Designing a minibinder against a YbjN domain-containing protein

The site on this Comamonadaceae protein poses a mixed chemical problem. Aromatic and aliphatic side chains on its strands lie among acidic and basic ones, so a 72-residue minibinder must cover greasy patches without stranding the charges beside them.

Target sequence: MSILIEEKDVTAVNLAVELEQAVIGHVLDEDKSIYVTEDGWFPFWIRIQESAGYVTFKTYTNFKKSTSHLQRLELCNELNAKNYLVTSCVKDDHLLFDYILNYRDGLLRETFIRSCRQFARNLEKGLELVDPENDFVLPPGKIEPEDEETP

Starting binder: GLSSAQQRYLERNEDRRKKLKEQHGFENYDNWWKKKKKDGDDDDDEDYVTEKMTPSQIKDLLFGDEDKKEKK

In silico complex, binder last:
Amino acid sequence: MSILIEEKDVTAVNLAVELEQAVIGHVLDEDKSIYVTEDGWFPFWIRIQESAGYVTFKTYTNFKKSTSHLQRLELCNELNAKNYLVTSCVKDDHLLFDYILNYRDGLLRETFIRSCRQFARNLEKGLELVDPENDFVLPPGKIEPEDEETP
Amino acid sequence: GLSSAQQRYLERNEDRRKKLKEQHGFENYDNWWKKKKKDGDDDDDEDYVTEKMTPSQIKDLLFGDEDKKEKK
Repeated sequence: MSILIEEKDVTAVNLAVELEQAVIGHVLDEDKSIYVTEDGWFPFWIRIQESAGYVTFKTYTNFKKSTSHLQRLELCNELNAKNYLVTSCVKDDHLLFDYILNYRDGLLRETFIRSCRQFARNLEKGLELVDPENDFVLPPGKIEPEDEETP
Repeated sequence: GLSSAQQRYLERNEDRRKKLKEQHGFENYDNWWKKKKKDGDDDDDEDYVTEKMTPSQIKDLLFGDEDKKEKK
């Protein structure tokens, strides 16, 4: 098995198979987006922009209703200053997160998997750093199936 | 081309996708968090987002501008 995924082989199915082999919870949707739903992770979506040669990672959370637009912008600016690699922006009541891998020269399998773990971790760590008391955004959490242990 | 392992993956994935759509659609972060808080105690809910986005709305929020660039 090759360590490198050649550029032509960076496809939604092949990336989804990489997630399966790494035992990372996910669903590949009909539109070729990959919904990553691993237990304990902030959920996110992966897509491939073939014209640009990008694998894109995106997700969002919501600001609490009590936050002002200035508070939202200030939090987002602080987040971008402290949470490198992951770009954030404010859109209305949403805080968006974005991360990109260029695959024009191929993509190491382990780089893709590590990037999935890093995106999930950096979202959680970044929000904890800038909003440790959850004053401005809803806290990161995990998607619990049906039977949840007490917190 | 698709290997036998890839074809079996796609079959498993199709089952997961159908179950996801029947059960929840795409659960957003807020639905999980709000459900957990209700079990924990009477937290003041005035700060929670009350509007639930559909999977299509979420994808448009996240990817709408990129989809327009790719197709245009």

The structures and outcomes here all come from computation, and none is measured in an assay. Edits always name binder residues, and each mutant is built from, and compared with, the running best.

1. What does D47E+I58L do? Loop residue D47 touches target K64 and hydrogen-bonds to K65 and S66, while I58, in the second helix, rests against target W45 and Y60. Prediction: The modelled interaction is about as strong as before, and the starting design stays. The binder shifts and E47 has no steady partner, but L58 keeps both aromatic neighbours, which suggests that the loop contacts are dispensable here.

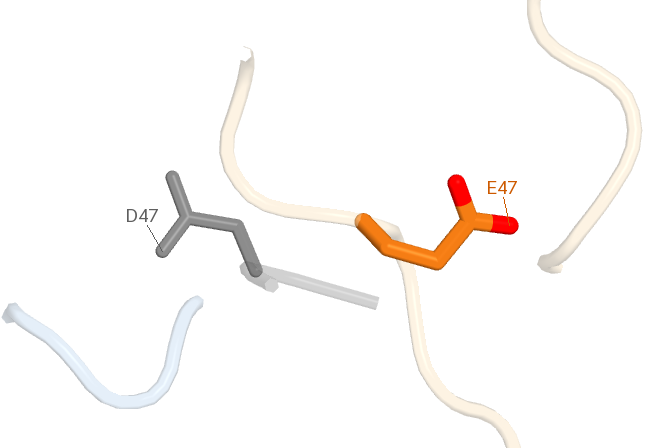
D47E, with the old binder overlaid on the new pose and no target residue near enough to draw; close-ups show old side chains in gray, new ones in orange and target residues in blue. Throughout, dashed lines are the polar contacts of just the one model drawn; the description keeps to bonds found in a majority of the models.

2. How does L10H+F26A fare? L10, in the first helix, grazes target V13 and L28, and the loop's F26 lies against target Y35 and W45. Prediction: Predicted binding is essentially unchanged, so neither edit is kept. H10 meets target V13, and A26 makes no lasting contact. Binder Y29 now reaches target Y35, perhaps compensating for the missing ring.

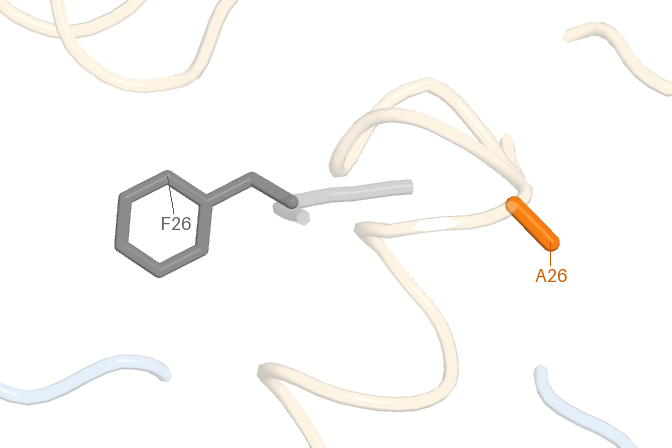
F26A, with the old binder overlaid on the new pose and no target residue in range.

3. What follows from L61A+E66I, both in the second helix? L61 nestles among target Y60, K91, H94 and L96, while E66 touches target Q49 and forms a salt bridge with K58. Prediction: Predicted affinity holds roughly level, and the running best stands. In a shifted pose, A61 only brushes target K91, and I66 keeps Q49 without the salt bridge. The contacts do not explain why these losses cost so little.

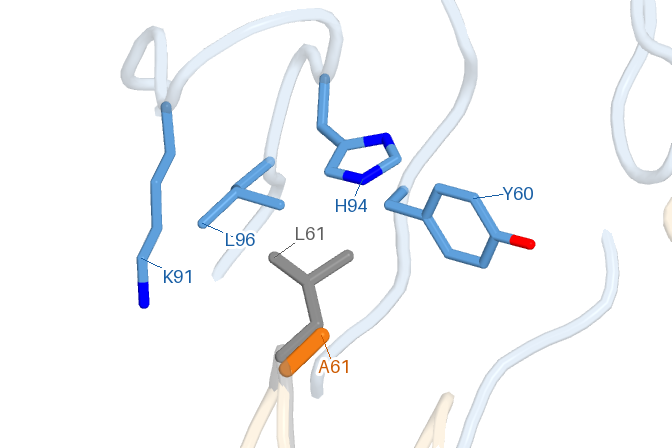
L61A beside target Y60, K91, H94 and L96.

4. What about P55N? This proline in the second helix has no steady contact with the target. Prediction: The modelled interaction gets stronger, and P55N is carried forward. N55 has no steady contact either, but the binder resettles, with R16 bonding to the backbone of target H26 and Y29 moving from target F42 to Y35. The benefit is probably indirect, through a less constrained backbone.

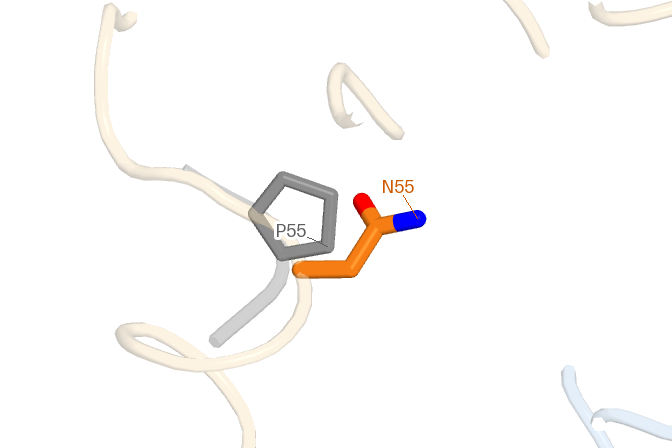
P55N, with no target residue close enough to draw.

5. Where does N13Y+E66H lead? N13, in the first helix, touches target L28 and hydrogen-bonds to its backbone, and E66 engages target Q49 and K58. Prediction: Predicted affinity falls sharply, and the pair is dropped. Y13 preserves the old contacts, but H66 loses its partners and binder Y9 parts from target H26 and L28. Mutant 3 tolerated losing the same salt bridge, so crowding by Y13 may contribute, though neither edit is isolated.

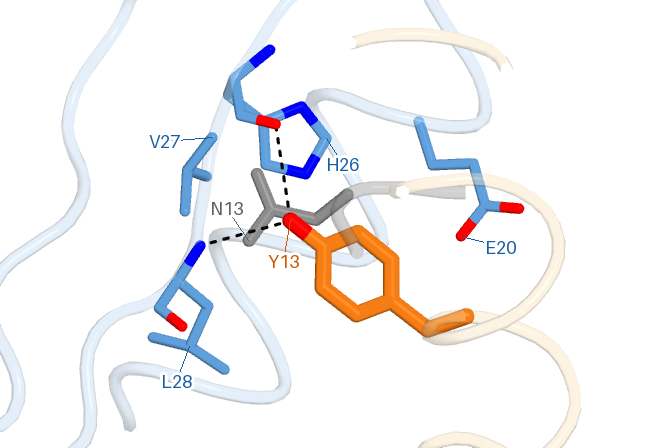
N13Y near target E20, H26, V27 and L28, with the old binder overlaid on the new pose.

6. What is the effect of N28Y+K59I? Loop residue N28 has no steady partner, whereas K59, in the second helix, forms salt bridges with target D29 and D31. Prediction: Predicted binding is improved, and both edits join the running best. The binder repositions, with Y28 hydrogen-bonding to target D29 and leaning on Y35, and I59 skimming target D31, S33, W45 and R47. Tyrosine plausibly suits an acid beside an aromatic ring, but the credit belongs to the pair.

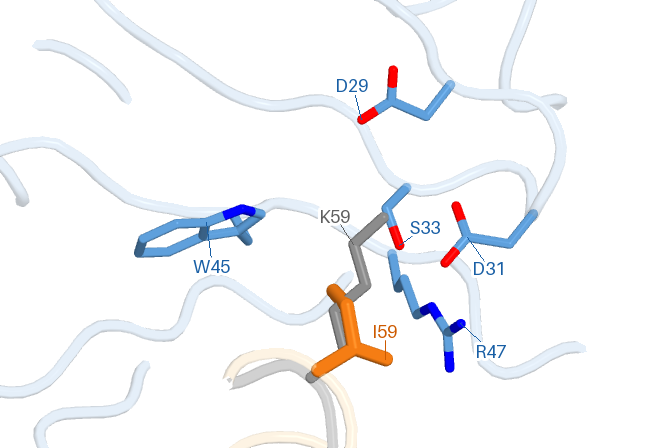
K59I among target D29, D31, S33, W45 and R47.

7. How does I58V compare? I58 sits against the rings of target W45 and Y60. Prediction: Predicted affinity rises, making this the running best. V58 retains both neighbours, while binder W33 gains a hydrogen bond to target Y60 and L61 reaches target K91. Leucine, tried with D47E, gave no gain, so the smaller side chain may let its surroundings fit more closely.

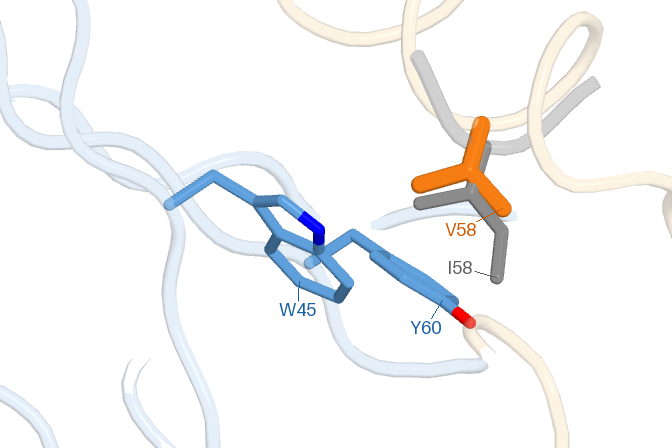
I58V against target W45 and Y60.

8. What happens with R17L? R17, in the first helix, touches target V27 and forms salt bridges with D29 and E30. Prediction: The modelled interaction gets weaker, so arginine stays. L17 reaches the same three residues but cannot balance the acids, a likely cost. The binder also moves, and its Y28 loses target D29 and Y35.

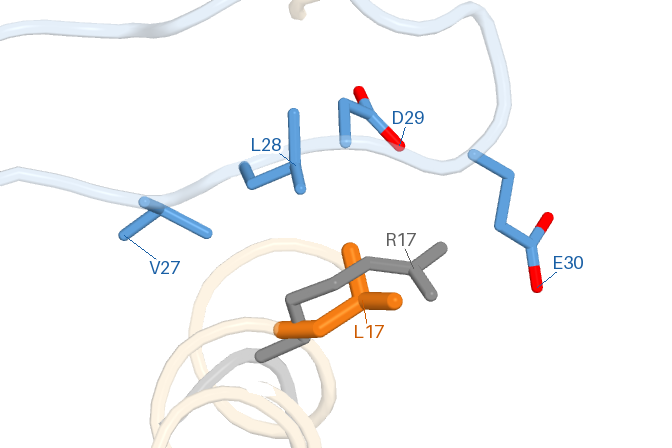
R17L near target V27, L28, D29 and E30.

9. What does Y29Q bring? The loop's Y29 hydrogen-bonds to target D29 and lies against Y35 and W45. Prediction: Predicted binding is reduced, and tyrosine is retained. Q29 only grazes target Y35, and in the altered pose binder R17 and Y28 lose their bonds to target D29. Glutamine can hydrogen-bond, but presumably lacks the broad face that this aromatic patch favors.

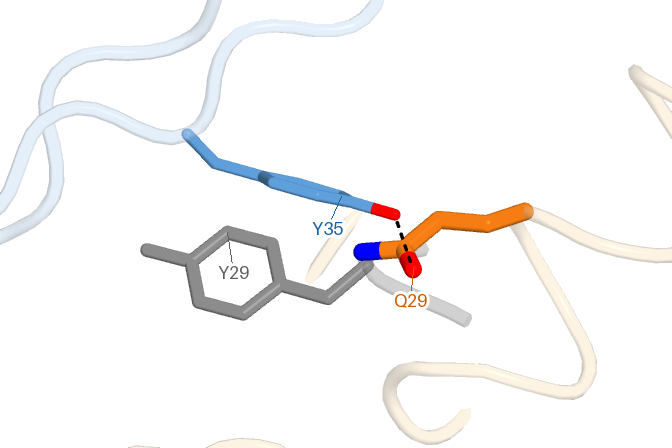
Y29Q by target Y35, with the old binder overlaid on the new pose.

10. How does T50I turn out? T50 is a loop residue without a steady target partner. Prediction: Predicted affinity falls, and the edit is set aside. I50 brushes target G141 and K142 as the binder shifts, and binder Y28 and Y29 both lose their hydrogen bonds to target D29. The faint new contact seems a poor exchange for them.

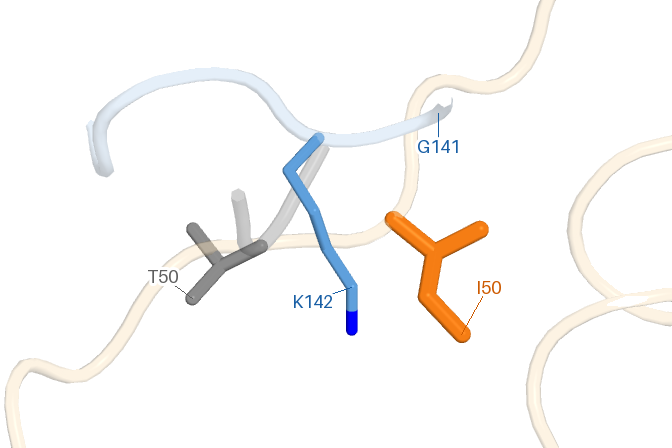
T50I near target G141 and K142, with the old binder overlaid on the new pose.

11. What comes of R12G+E46K? R12, in the first helix, forms a salt bridge with target E20, and the loop's E46 lightly touches target K65 and S66. Prediction: Predicted binding is greatly reduced, and the pair is discarded. The complex cannot be placed reliably, so new contacts are unknown. Glycine removes a charge pair and may loosen the helix, while K46 could repel target K65; either might be responsible.

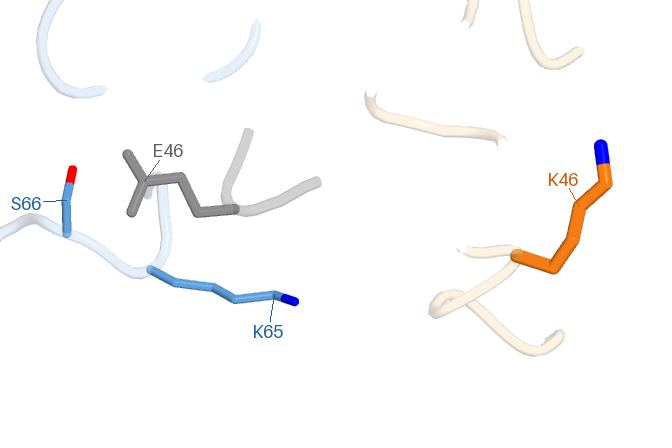
E46K near target K65 and S66, with the mutant overlaid on the earlier design's pose.

12. What does E51M do? E51, also in the loop, makes no consistent contact with the target. Prediction: The modelled interaction gets much weaker, and the running best stands. M51 meets target Y60, G141 and I143, with a backbone hydrogen bond to G141. However, the binder is displaced, R16 loses target H26, and Y28 and Y29 lose their bonds to target D29. The new anchor may pull it from a better arrangement.

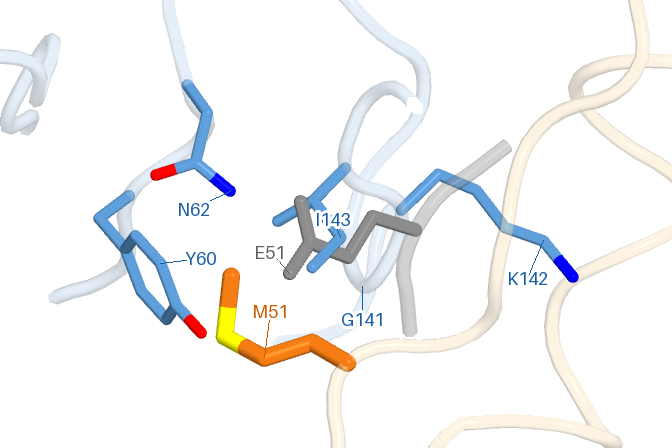
E51M among target Y60, N62, G141, K142 and I143, with the old binder overlaid on the new pose.

13. How does I59H fare? I59 makes only glancing contact with target D31, S33, W45 and R47. Prediction: Predicted affinity drops steeply, so isoleucine remains. H59 hydrogen-bonds to target R47, yet binder D30 loses its bond to target Y60, W32 leaves target P43, and W33 leaves target F42. A rigid ring may fit less easily here than isoleucine or the original flexible lysine.

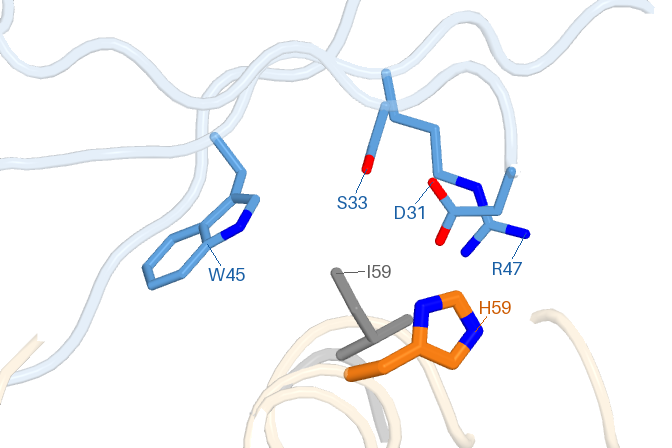
I59H beside target D31, S33, W45 and R47.

14. What follows from M53I? M53, in the loop before the second helix, rests against target Y60 and H94. Prediction: Predicted binding is reduced, and methionine stays. I53 just reaches target Y60, and in the shifted pose binder R17 and Y28 lose their bonds to target D29. The shorter, branched side chain probably cannot span both rings.

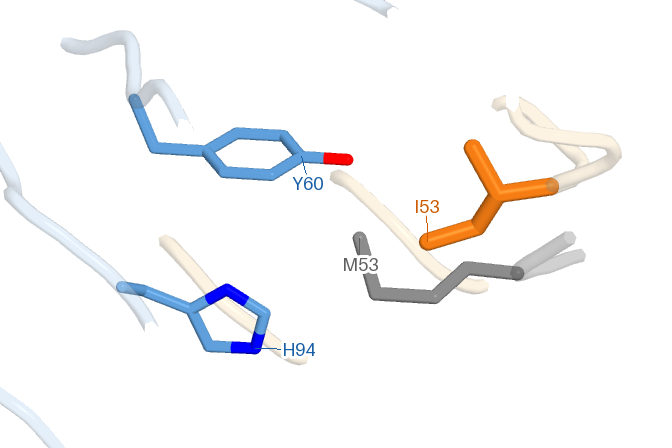
M53I beside target Y60 and H94.

15. What about W33F? The loop's W33 touches target F42, Y60, T61 and N62, and hydrogen-bonds to Y60. Prediction: The modelled interaction hardly changes, and the edit is not adopted. F33 merely brushes target L138. The contacts leave this tolerance unexplained.

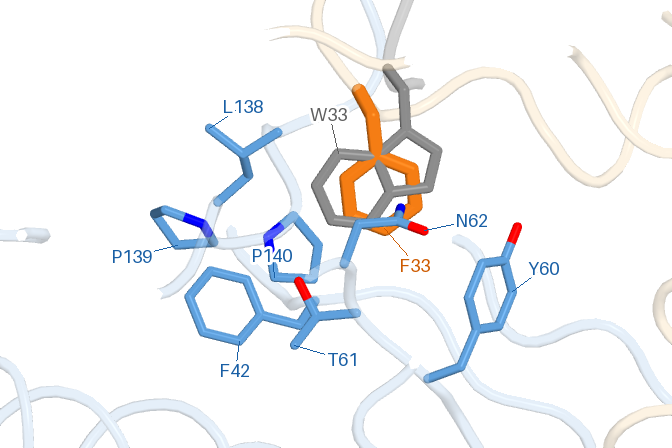
W33F with target F42, Y60, T61, N62, L138, P139 and P140.

16. How does K38R compare? K38 sits in the loop with no steady target contact. Prediction: Predicted affinity stays about the same, and lysine is kept. R38 finds no partner either. Although binder W33 loses target F42 and E66 loses its hydrogen bond to target Q49, the result fits a charge-preserving swap outside the interface.

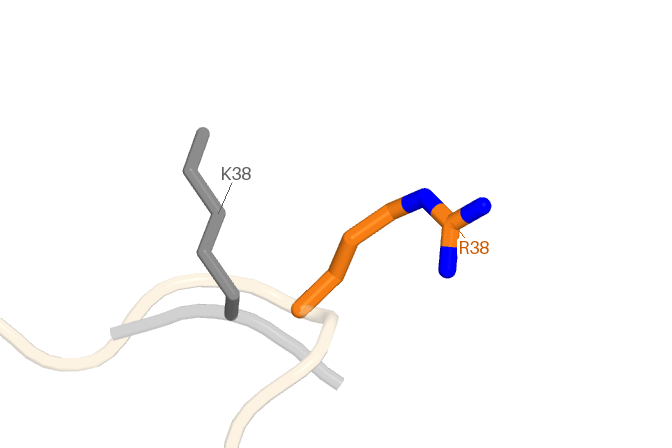
K38R, with the old binder overlaid on the new pose and no target residue in range.

17. Where does Q6E+G25P lead? Q6, in the first helix, touches target V13 and hydrogen-bonds to N14, while the loop's G25 has no steady partner. Prediction: The modelled interaction gets weaker, and neither edit is kept. E6 only grazes target N14, whereas P25 meets target Y35 and W45 and makes a backbone hydrogen bond to Y35. The binder moves, and R17 and Y28 lose their bonds to target D29. A weakened helix anchor or a stiffened loop could account for this.

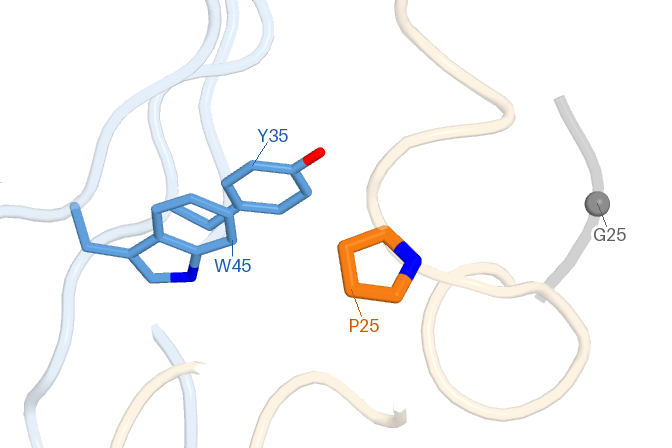
G25P against target Y35 and W45, with the old binder overlaid on the new pose.

The overall best is mutant 7, which carries N28Y+P55N+I58V+K59I. Its predicted binding is far stronger than the starting design's, and its interface is modelled with confidence.

Final binder: GLSSAQQRYLERNEDRRKKLKEQHGFEYYDNWWKKKKKDGDDDDDEDYVTEKMTNSQVIDLLFGDEDKKEKK

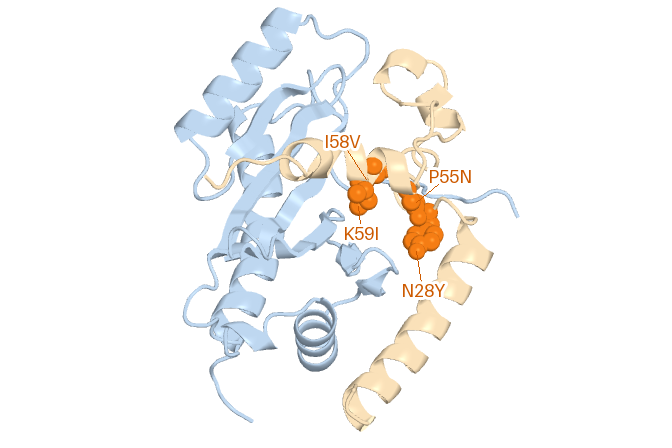
The final complex, with the target pale blue, the binder pale orange and side chains that differ from the start as orange spheres.

The predictions favor a binder that satisfies the target's acids and covers its aromatic rings. In the first helix, that means a positive side chain at 17 for target D29 and E30, with R12 and R16 facing target E20. Q6, Y9, N13 and L20 complete this face, though their individual worth is untested. In the loop, tyrosines at 28 and 29 serve target D29 and Y35 together, and a long hydrophobic side chain at 53 spans target Y60 and H94.

In the second helix, the predictions favor a small aliphatic residue at 58, asparagine over proline at 55, and isoleucine over histidine at 59. L62 and F63, never varied, cover target W45 and K58. Binder positions 33 and 61 appear more forgiving than their contacts suggest.

The predictions argue against hydrophobic replacements at 50 and 51, and against the pairs R12G+E46K, N13Y+E66H and Q6E+G25P. Above all, they disfavor gaining a local contact at the expense of the bonds around target D29, whose loss repeatedly accompanies weaker predicted binding.